The target is a thioredoxin-like fold domain-containing protein from unclassified Gammaproteobacteria, possibly a single domain of it.

Target sequence: MHIRFVKKIKADGNPCRKCIEVEQRLKDAGLLSRIDQIVIADETDLQSEGMRLAREYKVETAPFFIVENDAGETMVYTIFLKFLKEVLQPELTQKHHVSS

Starting nanobody, numbered sequentially along the chain: QVQLVESGGGLVQAGGSLRLSCAASGRTVSDFPMGWFRQAPGKEREFVAAISSFGGSTYYADSVKGRFTISRDNAKNTVYLQMNSLKPEDTAVYYCAAASGRRIRVFDPESYSYWGQGTQVTVSS

Here is the predicted structure of the unmutated complex.
């Protein structure tokens, strides 16, 4: 499993407030080490890796998470609580076996 | 390749309101920082407002803060400028623009590669 945390730098050079808040919540929970890569979406550089990822996945909010499992499947999370429950703390999520 | 078409300009009395629209085609408005600039006769083109390519951050010239609001409707591929409490000093041709490339400064017209034809706003006293 490979987790990328995409943070935005605003066009005035300041970090986005939600990016700071989410990063702090990961630190407070002891989960920041679970992030494999921090990627920067720099609004002053449309070619920055985070800006390219936002366009590729049609993401309209920051921050967001890109999660790639060992099978090469990719999931994009724009809602922190969903990312936390489904990726970092799955034992807290009650899973039902759903047959097709 | 982006094409931008402004609309909504006109004549209005001081204290009035107008809403400018900038319809984009060729590319999605969320792919670029989008901006509004204005140019009065005999003056340089000046920054009015900008909206980020994602995340919805907005930026305003000091002269319009609290009176003008930039917004984006991705479903209509359109950027808006709501202009309230208009003053005679707001009289100008208003241009919609899209930024591209690197080292973008949203307030700097040199950062913008795509421009509309402009729409006239005239505020009578």
């Amino acid at each position: 499993m490979h987790i990328r945390f995409v943070k935005k730098i605003k066009a005035d050079g300041n970090p986005c407030r939600k990016c700071i808040e989410v990063e702090q919540r990961l630190k407070d929970a002891g989960l920041l080490s679970r992030i494999d890569q921090i990627v920067i979406a720099d609004e002053t550089d449309l070619q920055s890796e985070g800006m390219r990822l936002a366009r590729e996945y049609k993401v309209e909010t920051a921050p967001f998470f890109i999660v790639e499992n060992d099978a090469g499947e990719t999931m994009v999370y724009t809602i922190f609580l969903k990312f936390l429950k489904e990726v970092l703390q799955p034992e807290l999520t009650q899973k039902h076996h759903v047959s097709s | 390749q982006v094409q931008l078409v402004e609309s909504g300009g006109g004549l209005v009395q001081a204290g009035g309101s107008l809403r400018l629209s900038c319809a984009a085609s060729g590319r999605t408005v969320s792919d670029f920082p989008m901006g509004w600039f204005r140019q009065a006769p005999g003056k340089e083109r000046e920054f009015v407002a900008a909206i980020s390519s994602f995340g919805g951050s907005t930026y305003y010239a000091d002269s319009v803060k609290g009176r003008f609001t930039i917004s984006r409707d991705n479903a209509k591929n359109t950027v808006y400028l709501q202009m309230n409490s208009l003053k005679p000093e707001d009289t100008a041709v208003y241009y919609c623009a899209a930024a591209s490339g690197r080292r973008i400064r949203v307030f700097d017209p040199e950062s913008y590669s795509y421009w509309g034809q402009g729409t006239q706003v005239t505020v009578s006293s």

All structures and changes in binding described here were computed, and none was checked by experiment.

## Design 1: F54A

F54A shortened a CDR2 residue that packed against target K8, A41, M51, A54, E60, T61, A62 and F64, and whose backbone hydrogen-bonded to K8. The variant was a poorer predicted binder than the starting design, which remained the incumbent. It could not be placed confidently on the target. A methyl group probably left empty much of the largely nonpolar pocket that the ring had filled.

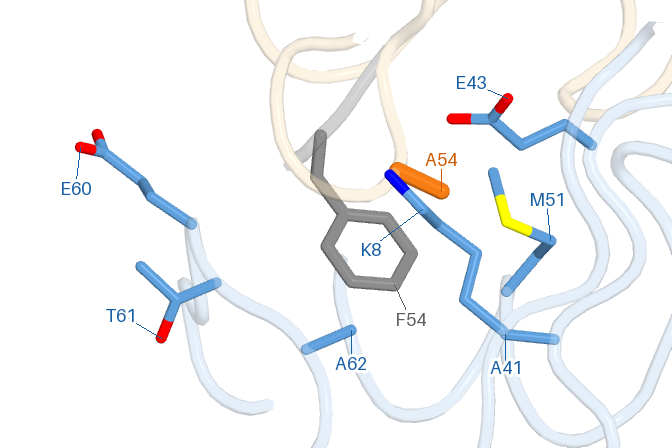
F54A overlaid on the earlier pose, with the old side chain gray, the new one orange, and target residues including K8, M51 and A62 blue. Dashes in these pictures mark polar contacts in a single prediction; only those that persist from model to model count as bonds in the text.

## Design 2: S52K

S52 in CDR2, here replaced by lysine, had hydrogen-bonded to target E43. A poorer predicted binder resulted, with no reliable pose. Lysine could in principle pair with the glutamate, but it may have been too long for this spot, or repelled by target K8 and K10.

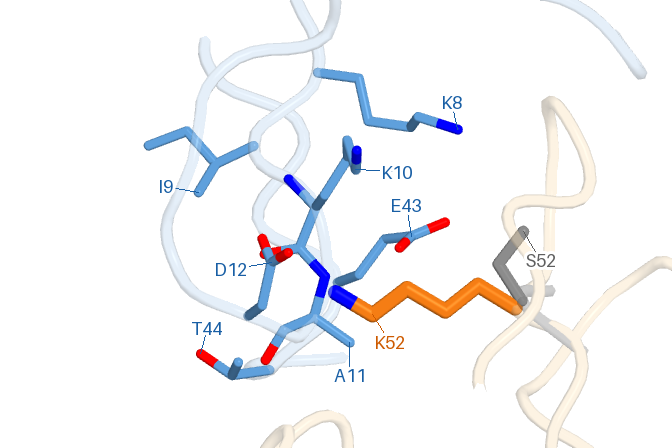
S52K overlaid on the earlier pose, near target K8, K10 and E43.

## Design 3: A99I

A99I enlarged a CDR3 residue that only grazed target L46. This design was a poorer predicted binder, and its placement was uncertain. With so little direct contact to lose, the branched side chain may instead have disturbed the base of the loop.

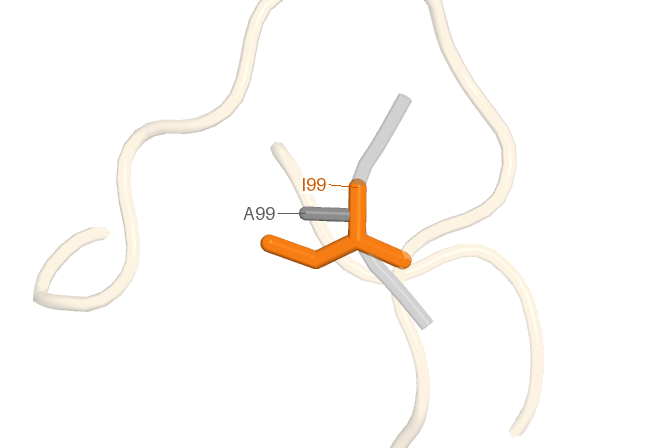
A99I, with no target residue close enough to be drawn.

## Design 4: R102V

R102V replaced a CDR3 arginine that lay against target D45 and Q47 and formed a salt bridge with D45. Valine made the nanobody a poorer predicted binder, and no dependable complex emerged. A wholly nonpolar side chain may have been a bad match for this polar stretch of target loop.

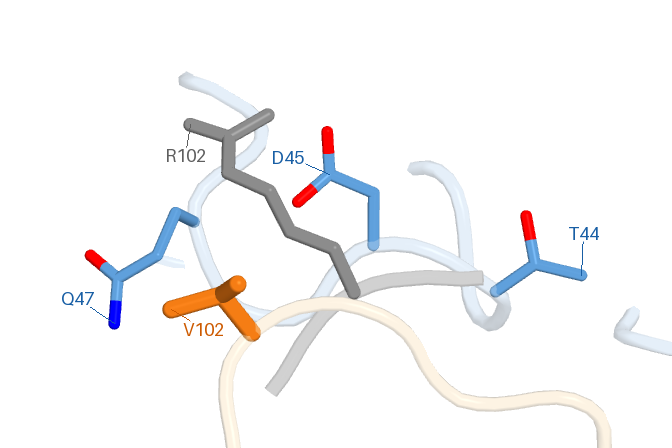
R102V beside target T44, D45 and Q47.

## Design 5: F32Y

F32Y added a hydroxyl to a CDR1 ring that made marginal contact with target L46. The design was neither a better nor a poorer predicted binder, and the substitution was not kept. Its pose was too uncertain to show what the hydroxyl did.

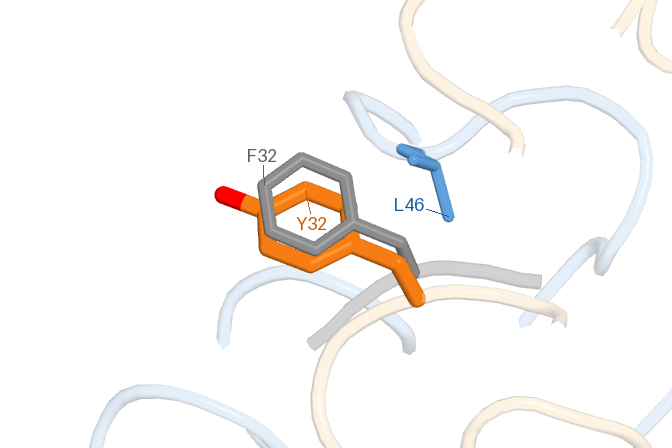
F32Y beside target L46.

## Design 6: S100R

S100 of CDR3, which just brushed target L46, became arginine. The result was a poorer predicted binder without a trustworthy pose. A long, charged side chain may have fitted badly beside the leucine, or strained the loop.

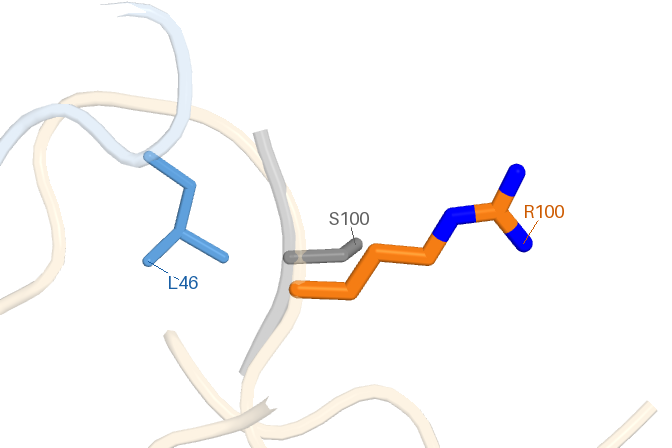
S100R beside target L46.

## Design 7: S53R

S53R changed a CDR2 serine in light contact with target E43, L46 and M51. It gave a poorer predicted binder whose position on the target was unresolved. Crowding against the leucine and methionine could have outweighed any attraction to E43. The starting design was still the incumbent.

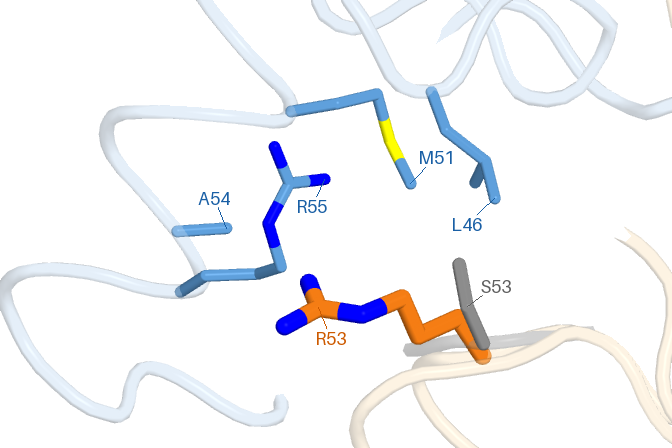
S53R overlaid on the earlier pose, near target L46, M51, A54 and R55.

## Design 8: V106M

V106M lengthened a CDR3 side chain that rested on target A11. The design was a better predicted binder and became the incumbent. Methionine kept the A11 contact and also reached target E43, while binder S52 lost its hydrogen bond to E43 and binder Y59 its packing on target D12. The longer, flexible side chain probably covered enough extra surface to offset those losses.

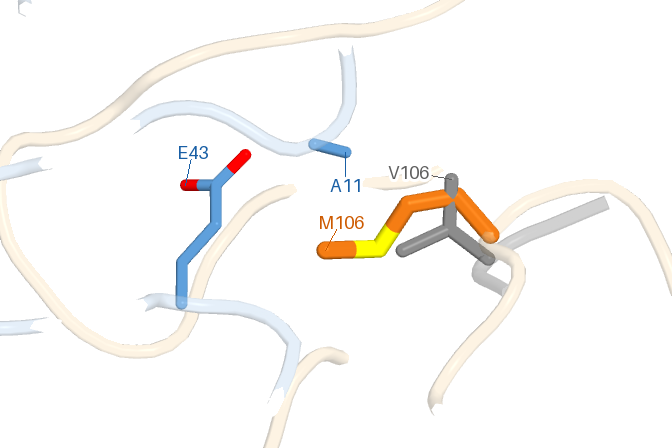
V106M beside target A11 and E43.

## Design 9: I104Y

I104Y put an aromatic ring in CDR3, where isoleucine had packed on target T44 and L46 and shared a backbone hydrogen bond with T44. This produced a better predicted binder, and it was carried forward. Tyrosine preserved those interactions and extended to target A11 and E43, so its broad ring probably helped by spanning both target loops.

The neighboring contacts shifted as well. The backbone bond to target L46 passed from binder G101 to R102, G101 bonded to target Q47, and binder Y59 gained packing on target K10. Binder R103 lost its backbone bond to target T44, and M106 its contact with target E43.

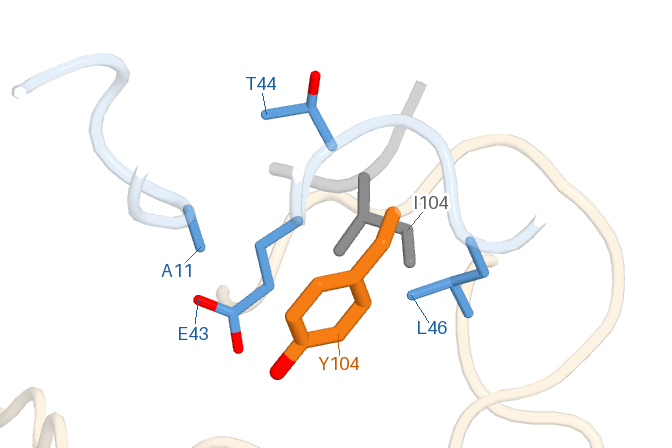
I104Y among target A11, E43, T44 and L46.

## Design 10: V29I

V29I added a carbon to a CDR1 residue that had no persistent contact with the target. The variant was a better predicted binder and took over as the incumbent. Isoleucine made no steady contact either, although binder S57 now packed on target K10. A subtle change in the nanobody's own packing is possible, but the contacts left the gain largely unexplained.

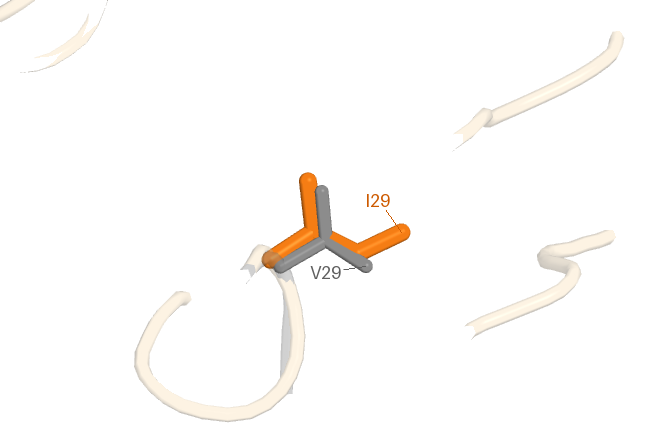
V29I, with no target residue near enough to be shown.

## Design 11: F54Y

F54Y added a hydroxyl to the CDR2 ring, which in the incumbent touched target V59 as well as its original partners. Tyrosine yielded a poorer predicted binder. It stayed in the pocket but lost contact with target M51 and E60, and binder S57 came away from target K10. Burying a polar hydroxyl probably carried a cost and nudged the ring out of position.

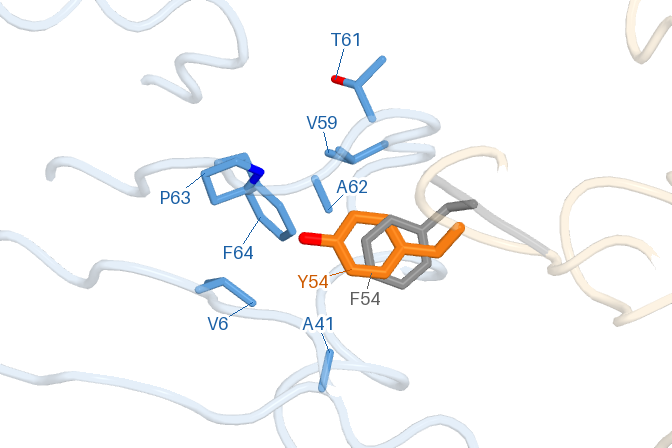
F54Y among target residues including A41, V59, A62 and F64.

## Design 12: F54L

F54L exchanged the same pocket-filling ring for an aliphatic side chain. It was an equally good predicted binder, or nearly so, and the incumbent stayed. Leucine kept most of the pocket contacts, though not target A41 or M51. Binder N74 gained packing on target E60, while binder S52, S57 and Y59 lost interactions with target K8, K10 and E43, respectively. The pocket appeared to need nonpolar bulk more than aromaticity.

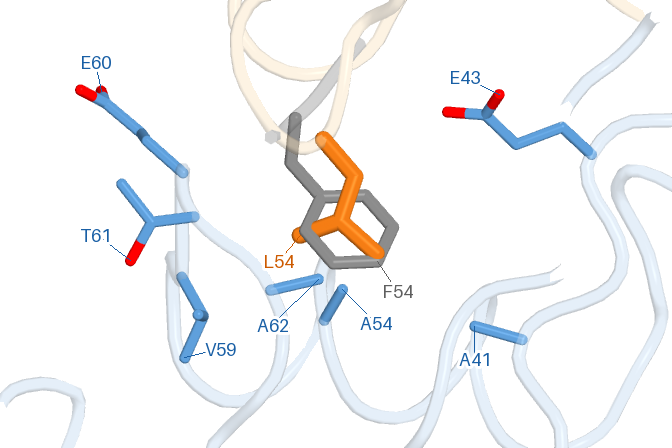
F54L among target residues including A54, V59, T61 and A62.

## Design 13: R102T

R102T removed the CDR3 arginine, which now had a salt bridge to target D45, a backbone bond to L46 and packing on Q47. The design was a comparable predicted binder and was not adopted. Threonine retained everything but the salt bridge, suggesting that the charge was dispensable here. Its hydroxyl may have suited the polar surroundings better than the similarly shaped valine, though valine was tested in an earlier background.

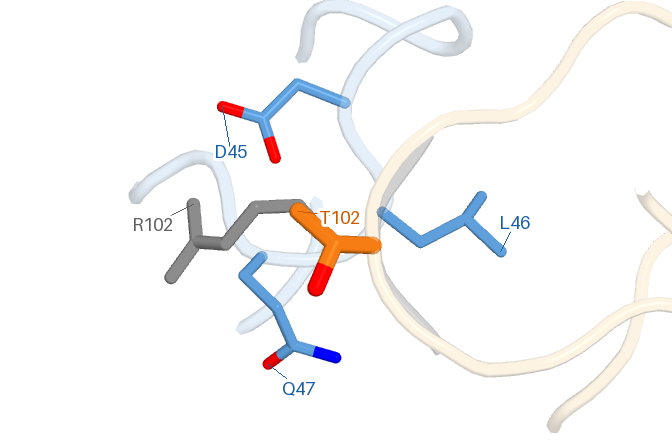
R102T beside target D45, L46 and Q47.

## Design 14: F54N

F54N substituted an amide for the CDR2 ring seated against target M51, V59, A62 and F64. This was a far poorer predicted binder, with no credible pose. Asparagine is close to the tolerated leucine in shape, so its polarity was the likely problem: the pocket probably offered little to repay stripping water from an amide.

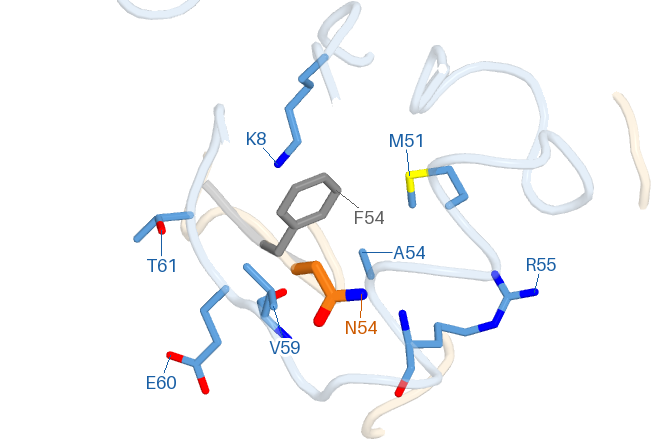
F54N among target residues including K8, M51, V59 and T61.

## Design 15: A99V

A99V introduced a branch at the CDR3 alanine that skimmed target L46. A much poorer predicted binder came of it. Valine still hardly touched L46, but contacts changed elsewhere. Binder S52 switched its hydrogen bond from target K8 to E43, and binder R103 gained packing and a salt bridge with target D45. Binder S57 lost target K10, and binder N74 lost its bond to target E60. As with isoleucine, extra bulk at the loop's base may have unsettled the wider interface.

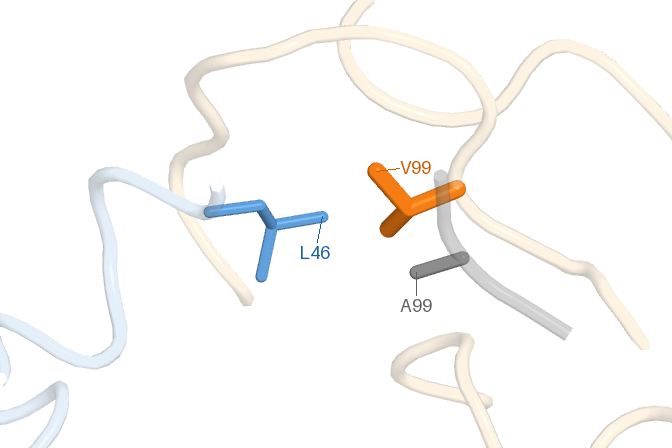
A99V beside target L46.

## Design 16: S57W

S57W placed an indole in CDR2, where serine had hydrogen-bonded to target K8 and packed on K10. Tryptophan gave a better predicted binder and was kept. It packed on both lysines and on target C16, probably gaining from the fit of a flat ring against long lysine side chains. Binder P33 picked up packing on target E43, and binder S53 hydrogen-bonded to that glutamate. Binder S52, F54 and Y59 gave up contacts with target K8, A41 and K10, respectively.

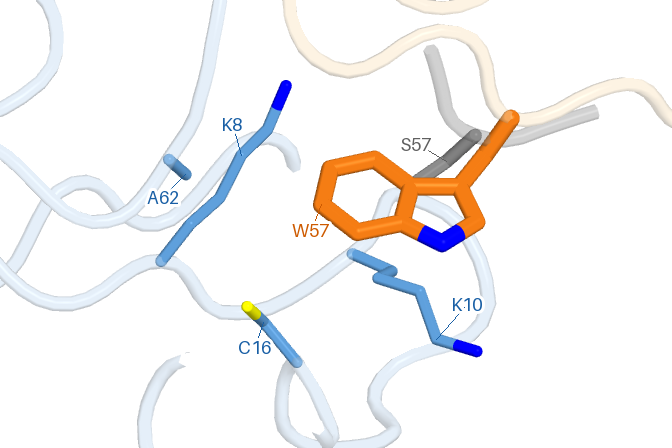
S57W among target K8, K10, C16 and A62.

## What the predictions favor

The best design, V29I/S57W/I104Y/V106M, was a far better predicted binder than the start, and its interface was modelled with confidence.

Final sequence: QVQLVESGGGLVQAGGSLRLSCAASGRTISDFPMGWFRQAPGKEREFVAAISSFGGWTYYADSVKGRFTISRDNAKNTVYLQMNSLKPEDTAVYYCAAASGRRYRMFDPESYSYWGQGTQVTVSS

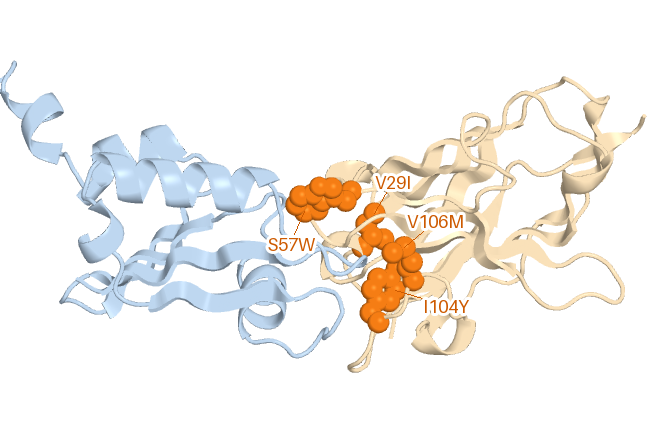
The final complex, with the target pale blue, the binder pale orange and the substituted side chains as orange spheres.

The predictions favor a bulky nonpolar residue, phenylalanine or leucine, at binder position 54, filling the pocket around target V59, A62 and F64. They also favor large side chains over the neighboring target surface: tryptophan at 57 against K8, K10 and C16, tyrosine at 104 across A11, E43, T44 and L46, and methionine at 106 on A11 and D12. Isoleucine at 29 was preferred without any steady contact.

Backbone hydrogen bonds tied binder positions 54, 55, 101, 102 and 104 to target K8, E60, Q47, L46 and T44, respectively. Binder D31 formed a salt bridge with target K58, though its contribution was untested. Position 102 accepted arginine or threonine, so a polar side chain may be enough there.

The predictions argue against small or polar side chains at 54, branched ones at 99, valine at 102, and long basic ones in place of the serines at 52, 53 and 100.